Designing a minibinder against a DUF448 protein

The starting design is an 85-residue minibinder that lays its β-strands across a helical face of the target, a DUF448 domain-containing protein from Bacillota.

Target sequence: MKERKVPMRRCIGCMESKEKHCLIRIVNCDGSLKADPKGKANGRGTYVCADNIKCLEKAFKRKSFERNLNVAVSDENKAELLRQVKELSEMNER

Starting design: NEEVTIEGTAEEAVRRAMEIIRRYEDAVPSAVSLEARRDRVWLVAIIKGDILDITVRFKSKEEAREFARRIRRELEEYMREKRRQ

Predicted structure:
Amino acid sequence: MKERKVPMRRCIGCMESKEKHCLIRIVNCDGSLKADPKGKANGRGTYVCADNIKCLEKAFKRKSFERNLNVAVSDENKAELLRQVKELSEMNER
Amino acid sequence: NEEVTIEGTAEEAVRRAMEIIRRYEDAVPSAVSLEARRDRVWLVAIIKGDILDITVRFKSKEEAREFARRIRRELEEYMREKRRQ
């Protein structure tokens, strides 16, 4: 049996380190933030908790994406990303 | 920031959602994202820089679709009304 370390990443909202599968990757795709649930999008990304929308909201309030990804985030992009992450979290409910 | 979960019929949910939005008085949303899937609707609005996050749960996907149709109409009328002021 192979023993594998579980990849860990830090949520940019709560700043806690969590297993990668508990997080949703957020990437800057040509100047627009997008959810990357499969982790395959090219580019620099950050992570937020998949099960707590407050983490994404906190990241927006503190302008964490703007600083870390050097992107301007429009209100339209915020609304769409919040909705996508919330929808994804409910799809993963157990 | 405000997070609200609504349950009920499409008609009741539209009334409740619009009541929440109208509490922002002379402001209209600068952005709205809405998606209906199955028996749920996720609605996120940005109003005066605040995040309004409304989840509506229904007993059927037919009610969810009706809500999505009605709320889009209500928001369009609300925004037209505010432009006249």
């Amino acid at each position: 049996m192979k023993e594998r370390k579980v990849p860990m990443r830090r949520c940019i909202g709560c700043m806690e380190s969590k297993e990668k599968h508990c997080l949703i990757r957020i990437v800057n795709c040509d100047g627009s933030l997008k959810a990357d649930p499969k982790g395959k999008a090219n580019g620099r990304g950050t992570y937020v908790c998949a099960d707590n929308i407050k983490c994404l909201e906190k990241a927006f309030k503190r302008k964490s994406f703007e600083r870390n990804l050097n992107v301007a985030v429009s209100d339209e992009n915020k609304a769409e990303l919040l909705r996508q992450v919330k929808e994804l979290s409910e799809m993963n409910e157990r | 920031n405000e997070e609200v979960t609504i349950e009920g019929t499409a008609e009741e949910a539209v009334r409740r959602a619009m009541e929440i939005i109208r509490r922002y008085e002379d402001a209209v949303p600068s952005a709205v994202s809405l998606e209906a899937r199955r028996d749920r609707v996720w609605l996120v609005a940005i109003i005066k820089g605040d995040i309004l996050d409304i989840t509506v749960r229904f007993k059927s996907k037919e009610e969810a679709r009706e809500f999505a149709r009605r709320i889009r109409r209500e928001l369009e009328e609300y925004m037209r009304e505010k432009r006249r002021q």

Binder strand 2 runs from target D75 to E87, strand 3 covers target A79 and L82 and reaches E90, and strands 1 and 4 meet target K86. All structures here are models, so every effect on binding is a prediction. Each variant is built on the incumbent, the best design so far, and compared with it.

1. Q: Binder A31 rests on target D75 and E76, while binder E35 lies against target R83, near the like-charged E87. What follows from A to R at position 31 with E to Q at position 35? A: The variant underperforms badly in silico and has no reliable placement. Arginine may be too bulky despite the nearby acids, but the two mutations cannot be judged separately.

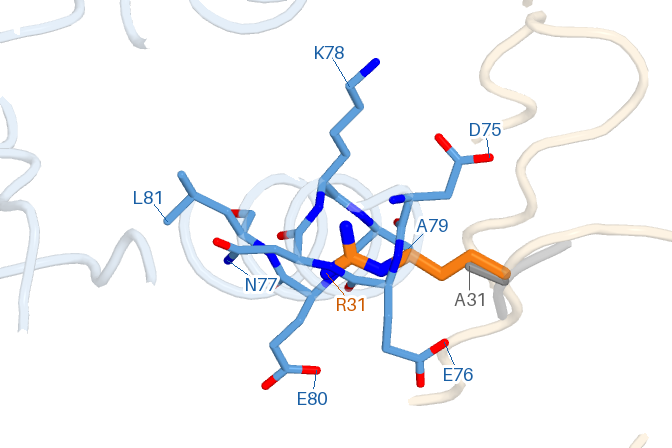
A to R at position 31, overlaid on the incumbent's pose near target D75 and E76, with the old side chain gray, the new one orange and target residues blue. In every panel, a dashed line is a polar contact in that particular model; only those that persist from model to model count as bonds in the text.

2. Q: Binder E35 touches target R83, and binder R40 forms a salt bridge with target E90. How do E to D at position 35 and R to E at position 40 fare? A: This is a far poorer predicted binder, with an uncertain pose. Both mutations plausibly leave an acid facing a target acid.

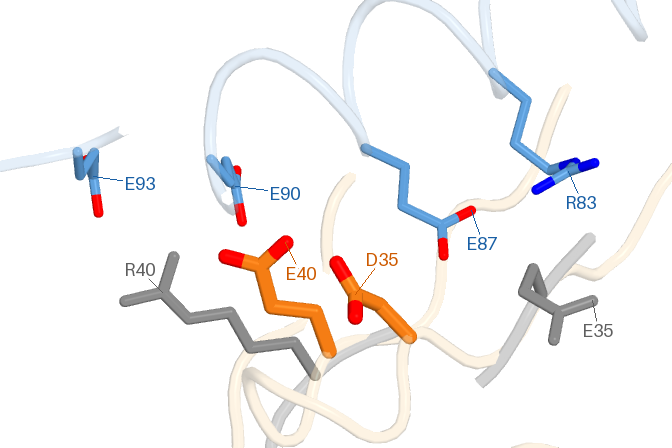
E to D at position 35 and R to E at position 40, overlaid near target R83, E87 and E90.

3. Q: Binder I46, on strand 3, leans on target D75. What about I to R at position 46? A: It is greatly inferior by the score, and no dependable complex emerges. Arginine could pair with aspartate, but the site probably needs compact, nonpolar packing.

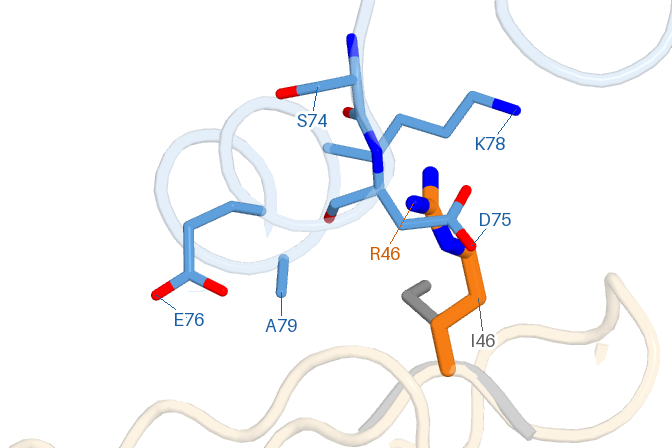
I to R at position 46, overlaid near target D75, K78 and A79.

4. Q: Binder T55, on strand 4, hydrogen-bonds to target K86. What does T to E at position 55 do? A: The variant underperforms by a wide margin in silico, without a settled pose. An acid might suit the lysine, but target E90 is nearby and may repel it.

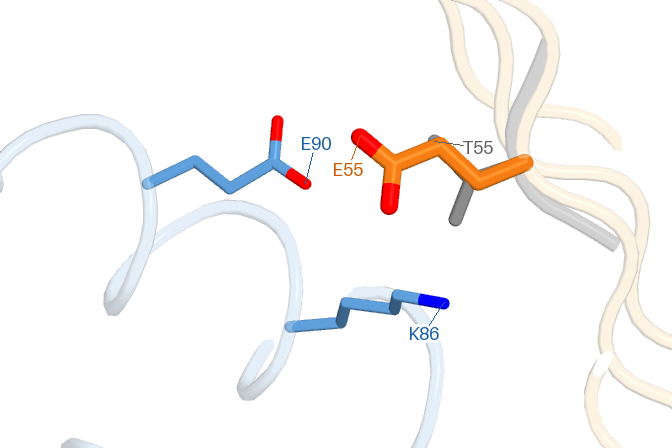
T to E at position 55, overlaid near target K86 and E90.

5. Q: Binder S33 sits on target A79 and hydrogen-bonds to E80 and R83, while binder R37 pairs with target E87. What comes of S to I at position 33 with R to L at position 37? A: A much poorer predicted binder results, with no clear docking. Neither greasy side chain can make the old polar bonds, and either loss could be responsible.

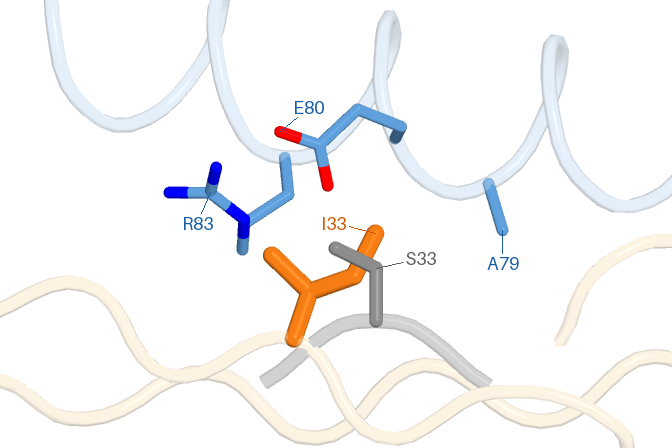
S to I at position 33, overlaid near target A79, E80 and R83.

6. Q: Return to binder T55 and its hydrogen bond to target K86. How does T to D at position 55 compare? A: It is inferior by the score, though less severely than glutamate, and its placement is also uncertain. Both acids lose, suggesting that this spot prefers a neutral hydroxyl.

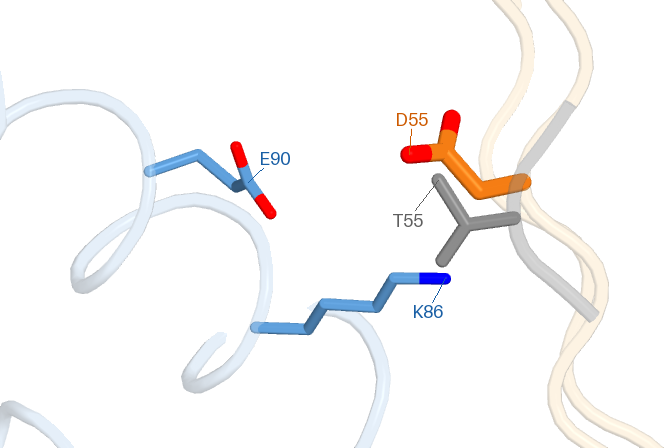
T to D at position 55, near target K86 and E90.

7. Q: Binder S30, on strand 2, touches and hydrogen-bonds to target D75. What happens with S to R at position 30? A: The variant heavily underperforms in silico and finds no convincing pose. Serine's short-range bond probably suits a gap too narrow for arginine.

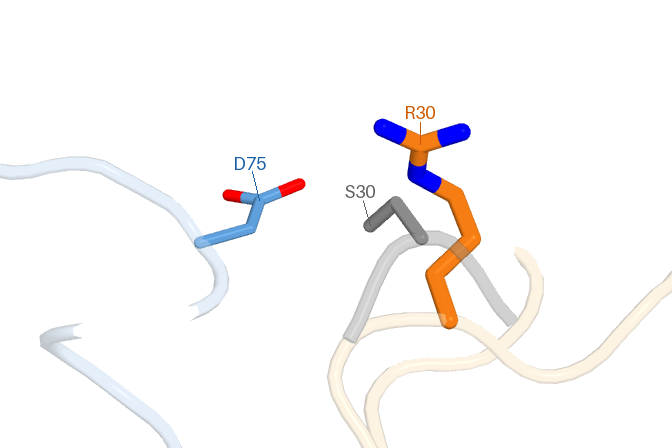
S to R at position 30, near target D75.

8. Q: Binder I46 lies against target D75. What is the effect of I to P at position 46? A: By the score it is far inferior, with no trustworthy placement. Proline lacks the backbone NH used in strand pairing, so it may distort the sheet as well as remove packing.

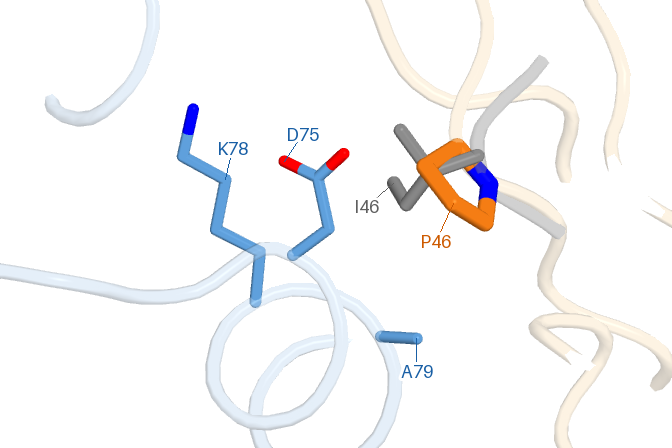
I to P at position 46, overlaid near target D75, K78 and A79.

9. Q: On strand 4, binder D50 makes no lasting target contact, and binder I51 touches target E57 and L82. What of D to H at position 50 with I to V at position 51? A: The variant is a better predicted binder and becomes the incumbent. H50 still has no lasting contact, while V51 keeps target L82 and leaves E57. Binder W42 and I46 gain packing on target R83 and K78 respectively, and binder D53 no longer sits near the like-charged target E57. Binder E3 loses its salt bridge to target K54, and binder R37 its packing on target E87. The smaller valine may let the sheet settle differently, though neither mutation is tested alone.

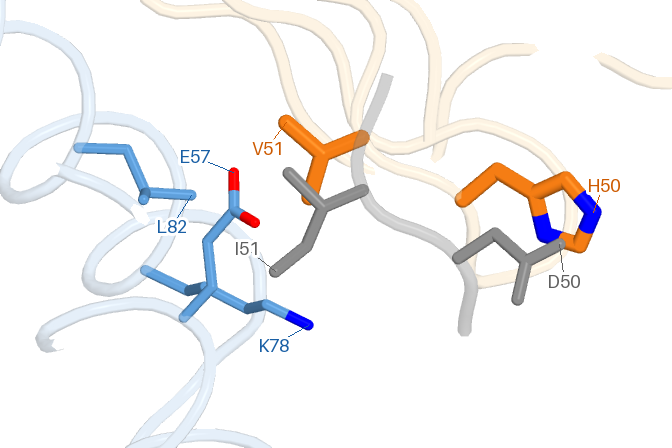
D to H at position 50 and I to V at position 51, near target E57, K78 and L82.

10. Q: Binder S33 touches target A79, E80 and R83, and binder V51 touches target L82. How do S to Y at position 33 and V to Y at position 51 perform? A: They greatly underperform in silico, leaving the pose unresolved. Either ring could crowd the space between sheet and helix.

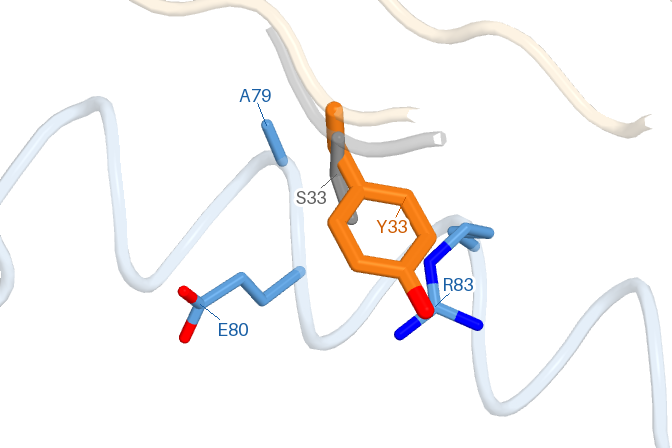
S to Y at position 33, overlaid near target A79, E80 and R83.

11. Q: Binder E3, on strand 1, forms a salt bridge with target K86. What does E to I at position 3 bring? A: It gives a poorer predicted binder. The isoleucine only grazes target I53 and E57, which seems too little to repay the lost charge pair.

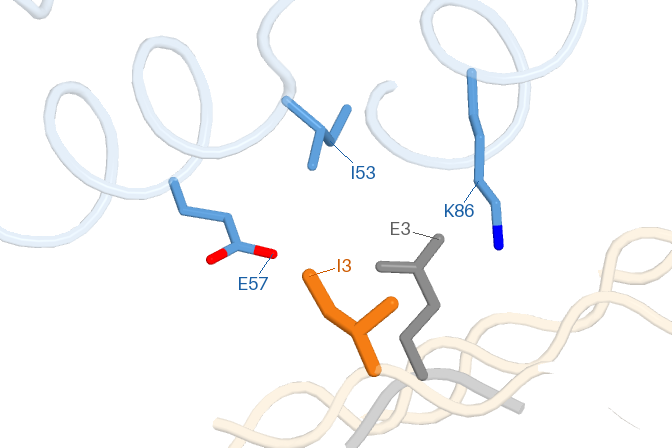
E to I at position 3, near target I53, E57 and K86.

12. Q: Binder D53, on strand 4, rests against target K86. What follows from D to I at position 53? A: The variant is far superior by the score and takes over as incumbent. The new isoleucine keeps contact with target K86 and adds the target's own I53, while binder R37 regains packing on target E87. An isoleucine and the carbon stem of a lysine offer a nonpolar patch, which likely suits a hydrocarbon better than an acid.

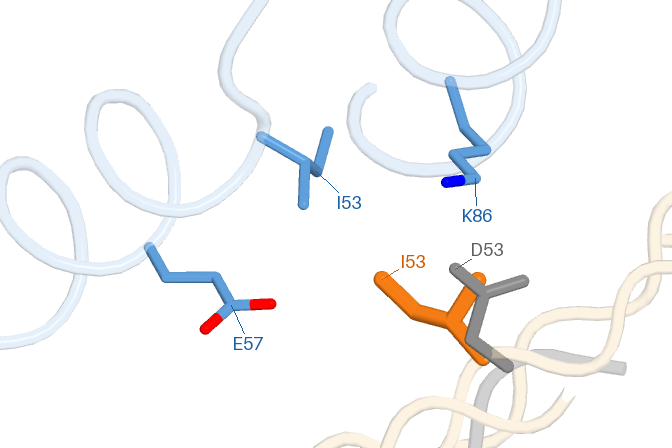
D to I at binder position 53, near target I53, E57 and K86.

13. Q: Binder E35, on strand 2, lies against target R83. What does E to D at position 35 do alone? A: It is a much poorer predicted binder, with no reliable pose, so this mutation could by itself account for variant 2. The shorter side chain may hold its charge near target E87, with less freedom to turn away.

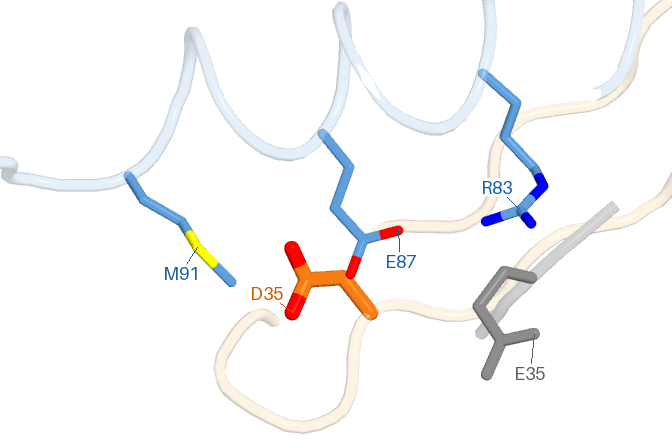
E to D at position 35, overlaid near target R83 and E87.

14. Q: Binder A31 touches target D75 and E76, and binder I46 now spans target D75, K78 and A79. What about A to L at position 31 with I to L at position 46? A: The pair sharply underperforms in silico, and its docking is unclear. Added bulk at 31, like that in variant 1, or altered branching at 46 may spoil a close fit.

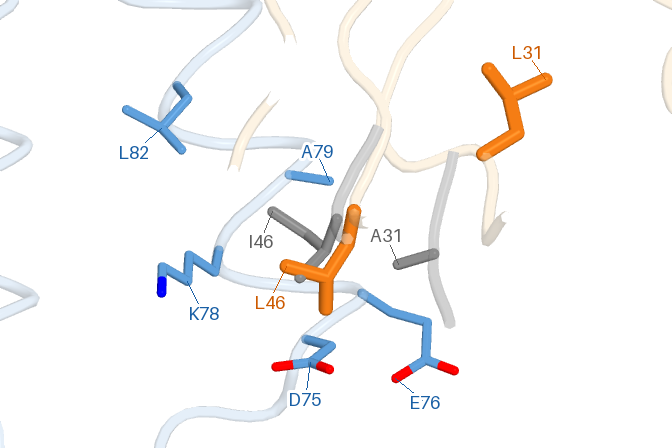
A to L at position 31 and I to L at position 46, overlaid near target D75, E76, K78 and A79.

15. Q: Binder S30 hydrogen-bonds to target D75, which binder I46 also touches. How do S to G at position 30 and I to T at position 46 fare? A: This variant is far inferior by the score and lacks a dependable placement. Glycine removes the hydroxyl and threonine shrinks the nonpolar surface, so either may loosen this end of the interface.

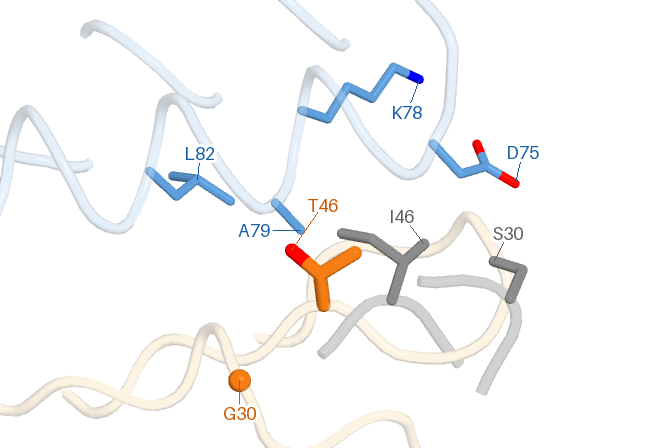
S to G at position 30 and I to T at position 46, near target D75, K78 and A79.

16. Q: Binder S33 fits against target A79 and E80 and hydrogen-bonds to R83. What comes of S to E at position 33? A: The result is a far poorer predicted binder with no settled pose. Target E80 may repel the acid, but every replacement tried here is larger than serine, so crowding is another likely cause.

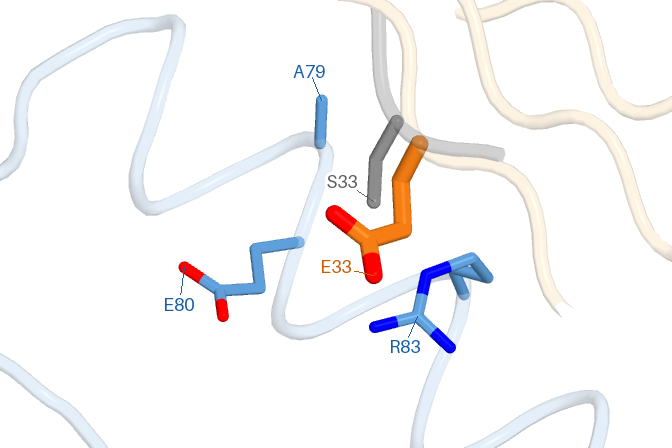
S to E at position 33, overlaid near target A79, E80 and R83.

17. Q: Binder E35 touches target R83, while binder V41, on strand 3, has no persistent target contact. What happens with E to S at position 35 and V to A at position 41? A: The variant outperforms the incumbent in silico and replaces it. S35 still touches target R83 and now hydrogen-bonds to both R83 and E87, while A41 makes no lasting contact. Binder R38 gains packing on target M91, and binder R40 bonds to the backbone of target E90. A hydroxyl can both donate and accept hydrogen bonds, which plausibly suits these oppositely charged neighbors, but the alanine may contribute too.

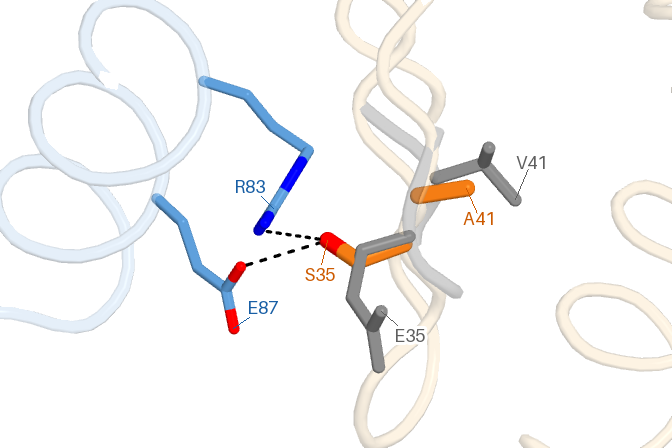
E to S at position 35 and V to A at position 41, with target R83 and E87.

18. Q: Binder S35 bridges target R83 and E87, and binder I53 contacts target I53 and K86. What of S to D at position 35 with I to K at position 53? A: The variant underperforms greatly in silico, with no credible pose. Aspartate may again be repelled by target E87, and lysine brings positive charge to a nonpolar patch beside target K86. Their effects cannot be separated.

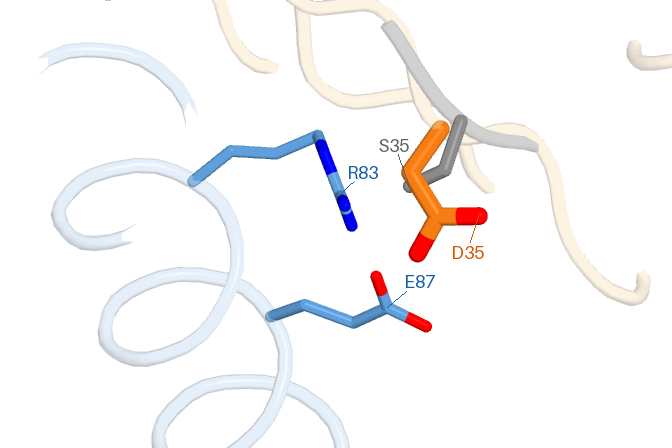
S to D at position 35, overlaid near target R83 and E87.

The best design overall is variant 17, which carries H50, V51, I53, S35 and A41. It is a far better predicted binder than the start, and its interface is modeled with confidence.

Final design: NEEVTIEGTAEEAVRRAMEIIRRYEDAVPSAVSLSARRDRAWLVAIIKGHVLIITVRFKSKEEAREFARRIRRELEEYMREKRRQ

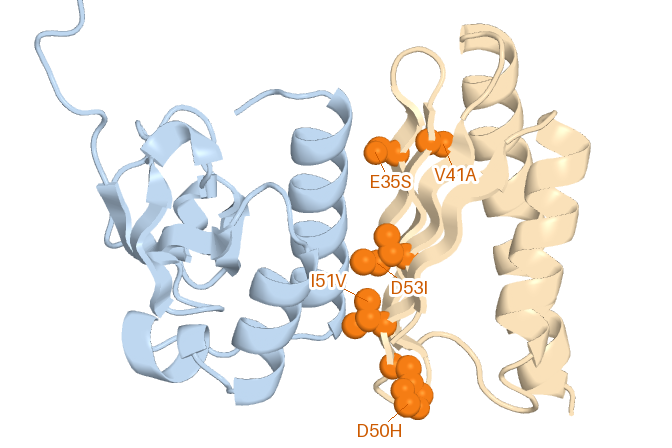
The final complex, with the target pale blue, the binder pale orange and side chains that differ from the start as orange spheres.

What does this target want from a binder? The predictions favor small side chains along binder strand 2: serine at 30 for target D75, alanine at 31 against D75 and E76, and hydroxyls at 33 and 35 around target R83. They favor branched nonpolar residues at binder positions 46, 51 and 53, meeting target A79, L82 and I53 respectively. Binder V44 and W42, never varied, add packing along the same face.

Around that core, the models keep binder E3 paired with target K86, and binder R37, R38 and R40 paired with target E87, E93 and E90. They disfavor bulk on strand 2, arginine or proline at 46, aspartate at 35 and acids at 55. An opposite charge nearby is not enough in these predictions, where size and fit appear to come first.